# Designing a nanobody against a cupin

The target is a cupin from Pseudomonadota.

Target sequence: MNYKVSPAVSSKQLETDVVKVTRWDFAPYSETGWHIHDFDYIVIPVISGQLTIINPDGLSTKFDIFQGNSYNRRAGVEHNVQNLTDNKISFLEIEFKSGIE

Starting nanobody, numbered sequentially along the chain: QVQLQESGGGLVEAGGSLRLSCLGSGLFSSIGAVGWFRQAPGKEREFVASIDTSDGDTNYADSVKGRFTISRDNAKNTVYLQMSSLKPEDTAVYYCAGLFGDGREVWGQGTQVTVSS

Folding the sequences together gives this model.
Amino acid sequence: MNYKVSPAVSSKQLETDVVKVTRWDFAPYSETGWHIHDFDYIVIPVISGQLTIINPDGLSTKFDIFQGNSYNRRAGVEHNVQNLTDNKISFLEIEFKSGIE
Amino acid sequence: QVQLQESGGGLVEAGGSLRLSCLGSGLFSSIGAVGWFRQAPGKEREFVASIDTSDGDTNYADSVKGRFTISRDNAKNTVYLQMSSLKPEDTAVYYCAGLFGDGREVWGQGTQVTVSS
Repeated sequence: MNYKVSPAVSSKQLETDVVKVTRWDFAPYSETGWHIHDFDYIVIPVISGQLTIINPDGLSTKFDIFQGNSYNRRAGVEHNVQNLTDNKISFLEIEFKSGIE
Repeated sequence: QVQLQESGGGLVEAGGSLRLSCLGSGLFSSIGAVGWFRQAPGKEREFVASIDTSDGDTNYADSVKGRFTISRDNAKNTVYLQMSSLKPEDTAVYYCAGLFGDGREVWGQGTQVTVSS
């Protein structure tokens, strides 16, 4: 059964010369859409849940996030992040304009 | 690092069957999904099938639904593609790819499948 997937909501919390912080709020069955991060970033989960990460070639995997358990990602990967669960999911993205490492 | 190696390709008559294997080594447990792709000469690589390594969810391209079955054996770090009712248009190099949670992929070197009429 195919799900109709709505846009997740992004909200810019702050931006300086060195960092940009965006909050993502995922209603059930919502998605970021296709995007590439220009900068390395940290993710800080606010509401736990299972994300589905989809690459342009069609390969996808599930990835569990847990409130307060931050992780990092490198710039340059194109993907679409989906919440295909019945629960809200939320996280902060902290992008570093000079990179993390 | 994770490495993937395909095997099981070969020549088969139309209507026949073949099972491909994708053997993972290294940190295979860190891969969230494994997929099979194929590329015929002069064509773009196309998705065939995938399986989520944690829960076993599968996806198939419409062109192979009902004919191909993807499965896994996590203890052996191996993913299989059982191909049945093979057609000449299934002729291609078949690749396995692993997807990490961060969106990075690792690719095998490919195995040739040739379906003769």

Every structure and binding verdict here comes from computation rather than experiment.

## Contacts from CDR2 and CDR3

Problem: The binder's D57, in CDR2, forms a salt bridge with the target's K62. What does D to K at position 57 do?

Solution: The mutant is predicted to bind far worse than the parent, here the starting design, and has no reliable pose. Lysine likely turns an attraction into a repulsion.

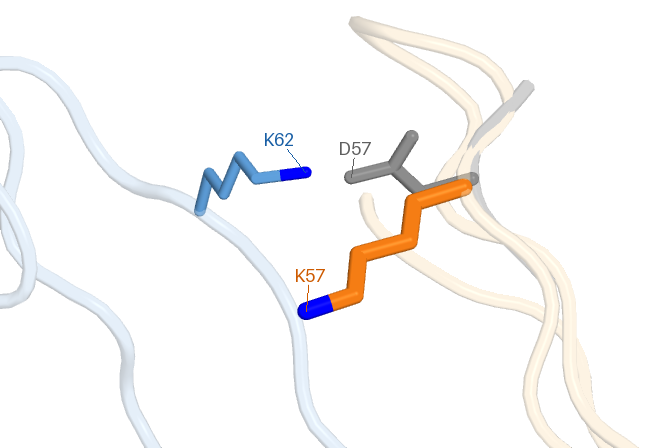
D to K at position 57, overlaid on the parent's pose near target K62, with the old side chain gray, the new one orange and the target blue. Only one of the repeated predictions is pictured each time, with dashes for its possible hydrogen bonds; the text follows the consensus of the predictions, so the two can differ.

Problem: In CDR3, D102 rests against the target's R73. How does D to E at position 102 fare?

Solution: Predicted binding is far worse, and the binder cannot be placed with confidence. The charge is unchanged, so glutamate's extra length may be the trouble.

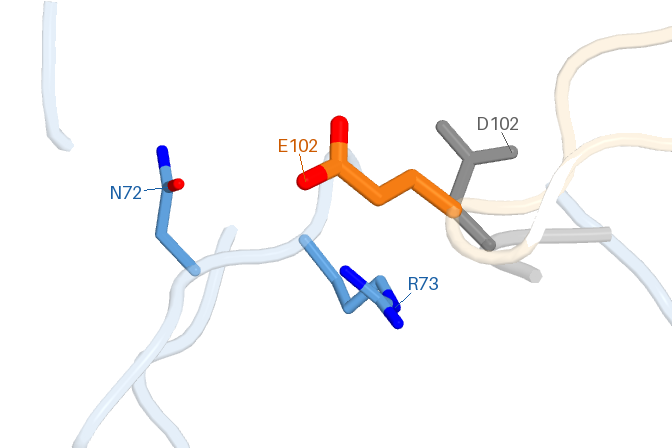
D to E at position 102, overlaid on the parent's pose, with target N72 and R73.

Problem: CDR3's L99 lies across the target's L59, S60 and T61. What follows from L to T at position 99?

Solution: This mutant is predicted to bind much worse, with no dependable pose. Threonine is short and branches next to the backbone, so it probably covers this strand poorly.

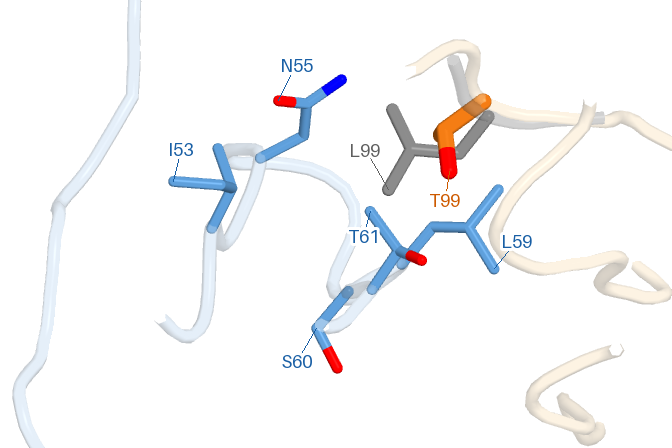
L to T at position 99, overlaid on the parent's pose, with target I53, N55 and L59 to T61.

Problem: Next door, G98 only grazes the target's L59. What about G to R at position 98?

Solution: The mutant is predicted to bind far worse, and its placement is uncertain. So faint a contact explains little, though arginine may disturb the base of CDR3.

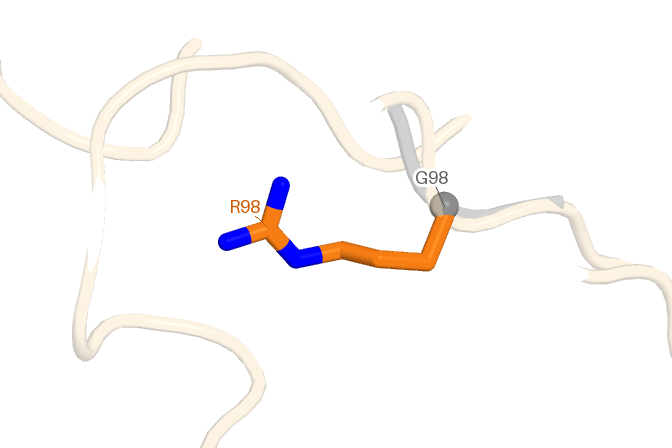
G to R at position 98, overlaid on the parent's pose, with no target residue near enough to draw.

## CDR1 and CDR2 along the target's strand

Problem: CDR2's D52 hydrogen-bonds to the backbone of the target's K62. What is the effect of D to S at position 52?

Solution: Much worse binding is predicted, and no trustworthy complex emerges. Serine may be too short for that bond, and it removes a negative charge near the lysine.

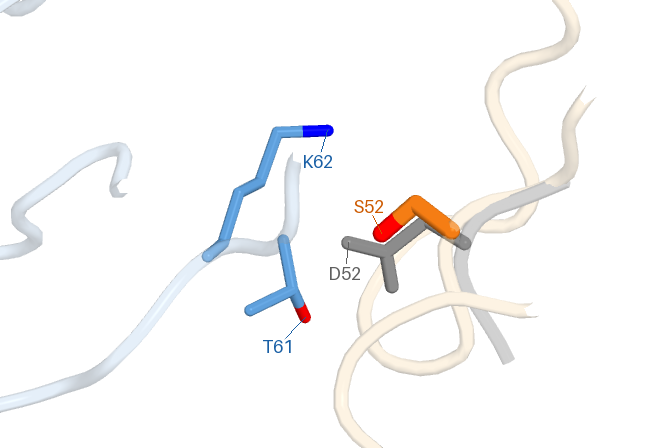
D to S at position 52, overlaid on the parent's pose, with target T61 and K62.

Problem: The backbone of G32, in CDR1, hydrogen-bonds to the target's T61. How does G to N at position 32 turn out?

Solution: It is predicted to bind far worse, without a convincing pose. A backbone bond needs close approach, which a side chain could obstruct.

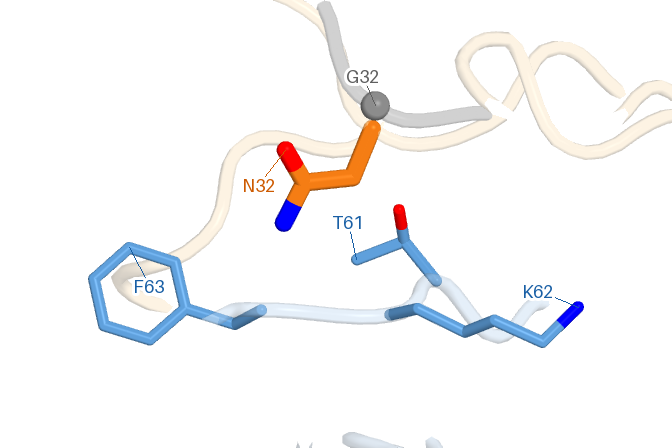
G to N at position 32, overlaid on the parent's pose, with target T61, K62 and F63.

Problem: The binder's A33 sits against the same T61. What comes of A to R at position 33?

Solution: The mutant is predicted to bind much worse and finds no clear position. A space that suits a methyl group is probably too tight for arginine.

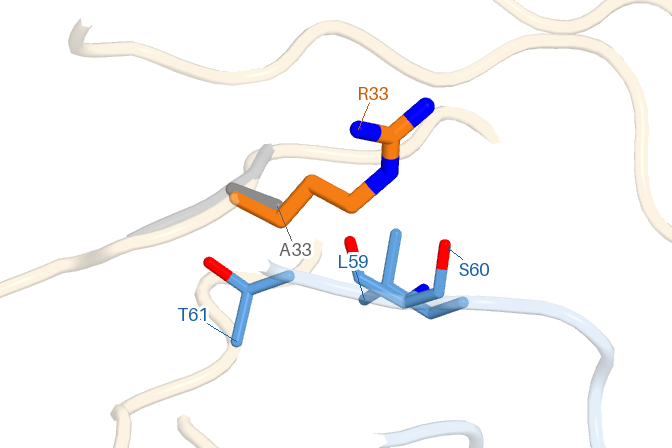
A to R at position 33, overlaid on the parent's pose, with target L59, S60 and T61.

Problem: The binder's D57 pairs with the target's K62. What happens with D to H at position 57?

Solution: Predicted binding is again far worse, with the pose unresolved. Histidine is mostly neutral, which suggests that losing the negative charge is costly even without repulsion.

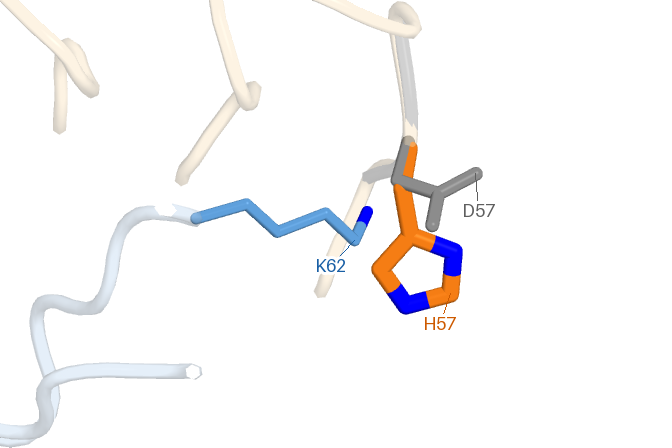
D to H at position 57, overlaid on the parent's pose, with target K62.

Problem: CDR2's D55 also forms a salt bridge with the target's K62. How does D to N at position 55 compare?

Solution: This mutant is predicted to bind far worse, and its docking is unreliable. Asparagine keeps nearly the same shape, so the missing charge is the likely cause.

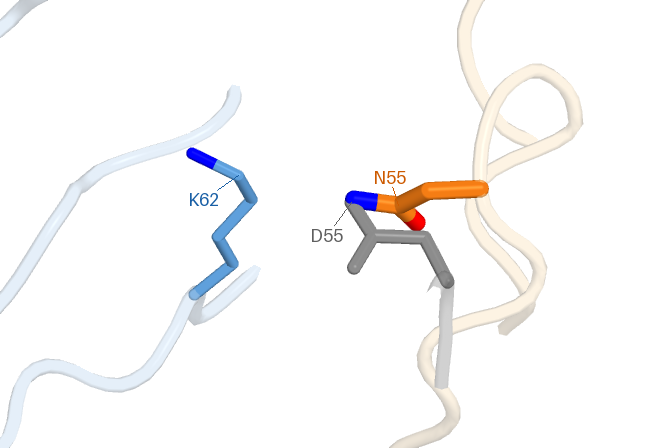
D to N at position 55, with target K62.

## Around the target's N55, T61 and K62

Problem: In CDR3, G103 makes a backbone hydrogen bond to the target's N55. What does G to P at position 103 bring?

Solution: The prediction is for much worse binding, with no credible pose. The loop may need glycine's small size and flexibility to bring its backbone to N55.

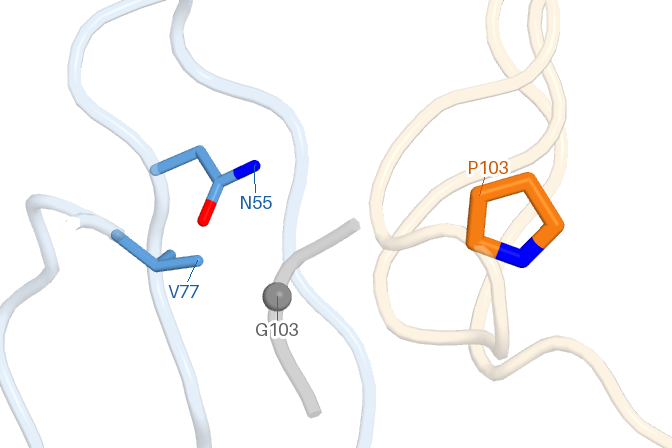
G to P at position 103, overlaid on the parent's pose, with target N55 and V77.

Problem: The binder's L99 covers the target's L59, S60 and T61. What about L to I at position 99?

Solution: The mutant is predicted to bind far worse and cannot be reliably positioned. Isoleucine matches leucine in size and greasiness but branches early like threonine, so shape appears to matter.

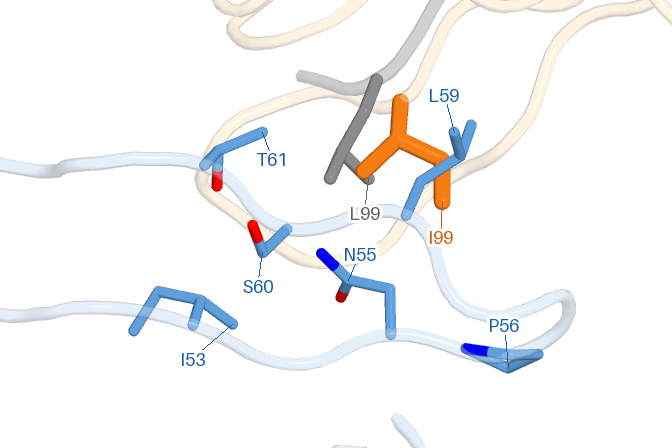
L to I at position 99, with target I53, N55, P56 and L59 to T61.

Problem: The parent retains the salt bridge from its D57 to the target's K62. How does D to S at position 57 do?

Solution: Far worse binding is predicted, and the complex is uncertain. Lysine, histidine and serine differ widely but all lack a negative charge, the probable requirement here.

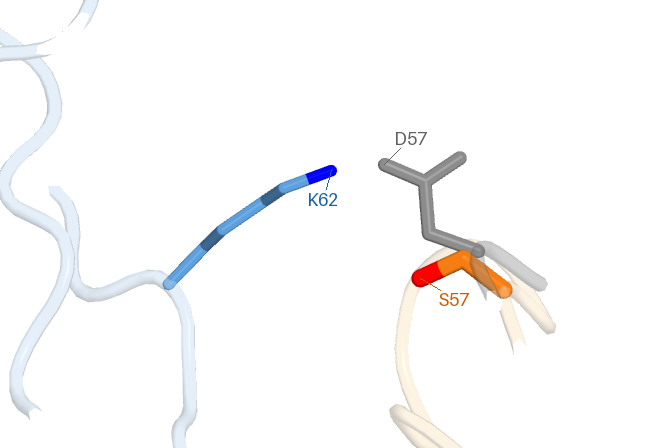
D to S at position 57, overlaid on the parent's pose, with target K62.

Problem: The parent's L99 still touches the target's L59, S60 and T61. What results from L to M at position 99?

Solution: The mutant is predicted to bind better and becomes the parent. M99 keeps those contacts and adds the target's I53 and N55, while the binder's E105 now meets the target's L59. A flexible, unbranched chain probably settles along the surface where threonine and isoleucine cannot.

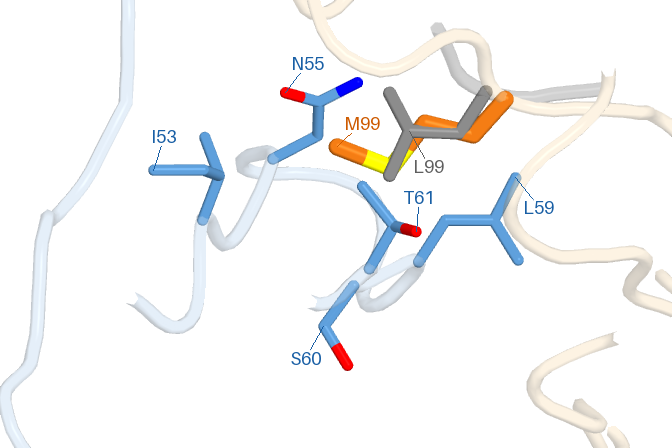
L to M at position 99, with target I53, N55 and L59 to T61.

Problem: The backbone of CDR3's G101 hydrogen-bonds to the target's R73. What does G to Y at position 101 do?

Solution: Predicted binding is better, and this mutant takes over as parent. Y101 gives up that bond and lies against the target's T61 and F63, where its ring likely buries more surface.

The wider interface shifts too. The binder's framework R45 gains a salt bridge with the target's D57, and the binder's D52 now touches and hydrogen-bonds to T61. Contacts from binder to target are lost between A33 and T61, F47 and G58, and M99 and I53.

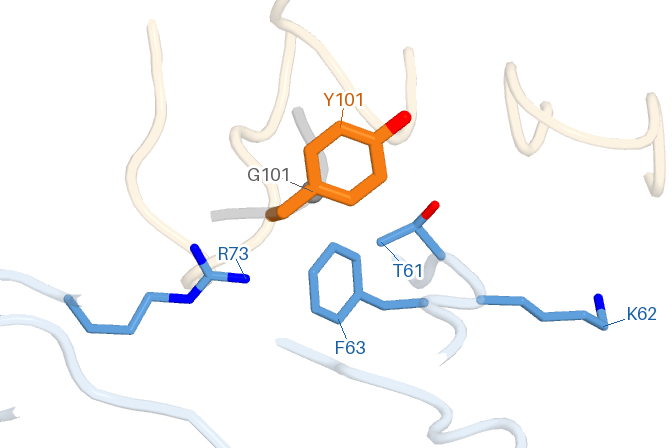
G to Y at position 101, with target T61, K62, F63 and R73.

## CDR2 and the flanks of CDR3

Problem: In this parent, D55 both leans on the target's K62 and pairs with its charge. How does D to A at position 55 fare?

Solution: It is predicted to bind far worse, with no settled pose. As with asparagine, the lost salt bridge is the likeliest reason.

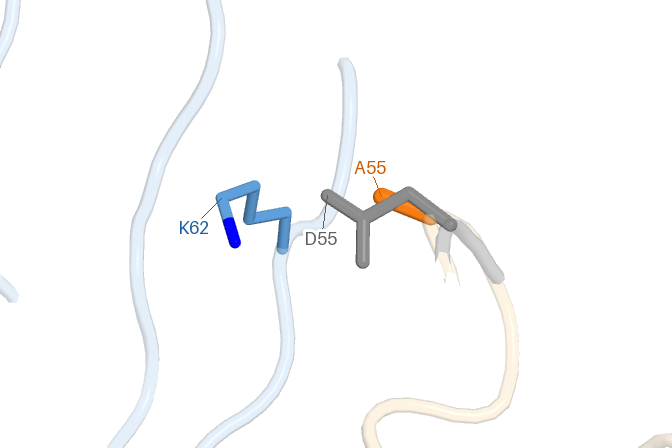
D to A at position 55, overlaid on the parent's pose, with target K62.

Problem: At the start of CDR3, A97 just brushes the target's L59. What follows from A to F at position 97?

Solution: Much worse binding is predicted, and the binder's placement is doubtful. The contacts offer no clear explanation, though a bulky ring might crowd the loop's base.

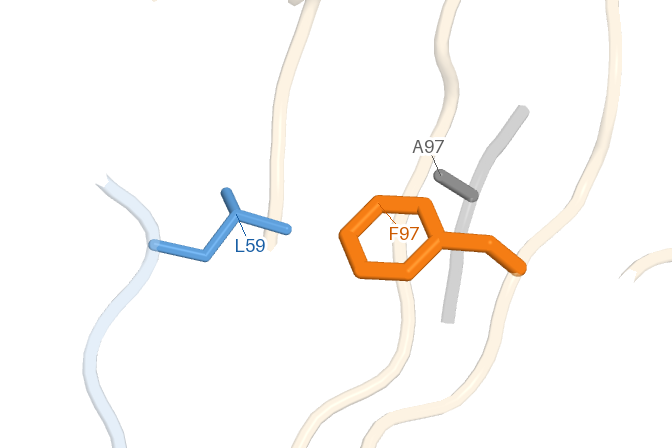
A to F at position 97, with target L59.

Problem: CDR3's R104 touches the target's V77 and sits near the target's R74, another positive charge. What is the effect of R to A at position 104?

Solution: This mutant is predicted to bind better and is carried forward. A104 keeps the V77 contact, and the binder's D102 now reaches V77 too. Relief from repulsion by R74 is a plausible reason.

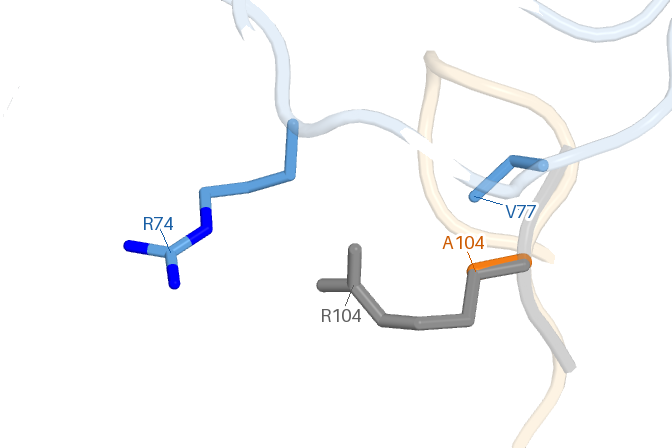
R to A at position 104, with target R74 and V77.

Problem: The binder's G103 still bonds to the target's N55 through its backbone. What about G to Q at position 103?

Solution: The mutant is predicted to bind far worse, lacking a reliable pose, so the parent stays. Glutamine keeps the backbone NH that proline lacks, which points to glycine's size or flexibility as what both lose.

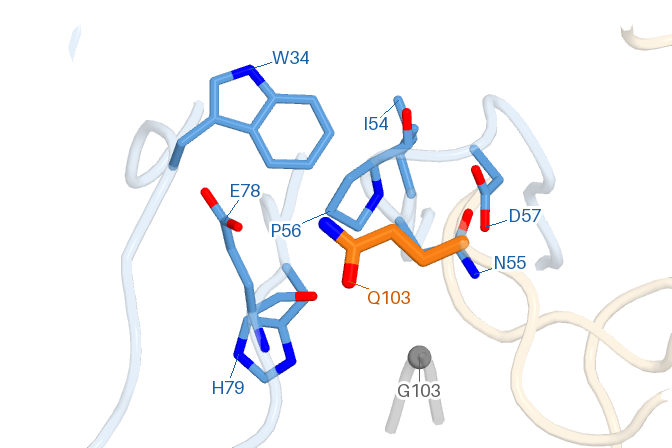
G to Q at position 103, overlaid on the parent's pose, with target W34, I54 to D57, E78 and H79.

## What this target wants

The best design carries three substitutions: L to M at position 99, G to Y at position 101 and R to A at position 104. It is predicted to bind far better than the starting nanobody, with a confidently modelled interface.

Final sequence: QVQLQESGGGLVEAGGSLRLSCLGSGLFSSIGAVGWFRQAPGKEREFVASIDTSDGDTNYADSVKGRFTISRDNAKNTVYLQMSSLKPEDTAVYYCAGMFYDGAEVWGQGTQVTVSS

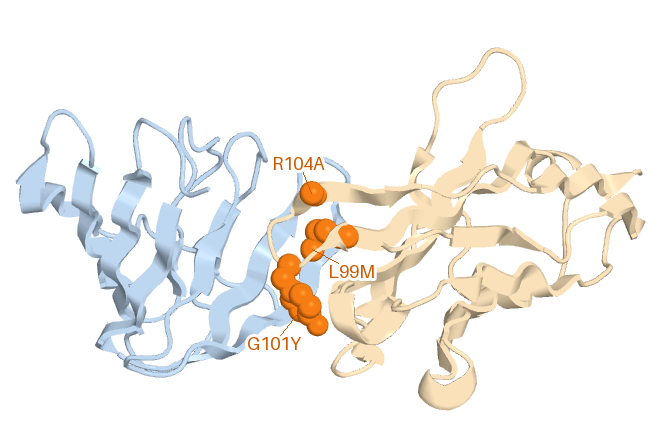
The final complex, with the target pale blue, the binder pale orange and the substituted side chains as orange spheres.

The predictions favor negative charge around the target's K62, supplied by the binder's D52, D55 and D57. Along the target's L59 to F63, they favor a flexible, unbranched hydrophobic chain at binder position 99 and an aromatic ring at 101. In the framework, which was not varied, F37 rests on the target's D57 and L59, and R45 pairs with that D57.

Elsewhere they favor compact binder residues: glycine at 32 and 103 for backbone bonds to the target's T61 and N55, aspartate at 102 against R73 and V77, and alanine at 104 beside V77. They argue against removing CDR2's acids, early branching at position 99, bulk at 33, 97 or 98, and positive charge near the target's R74.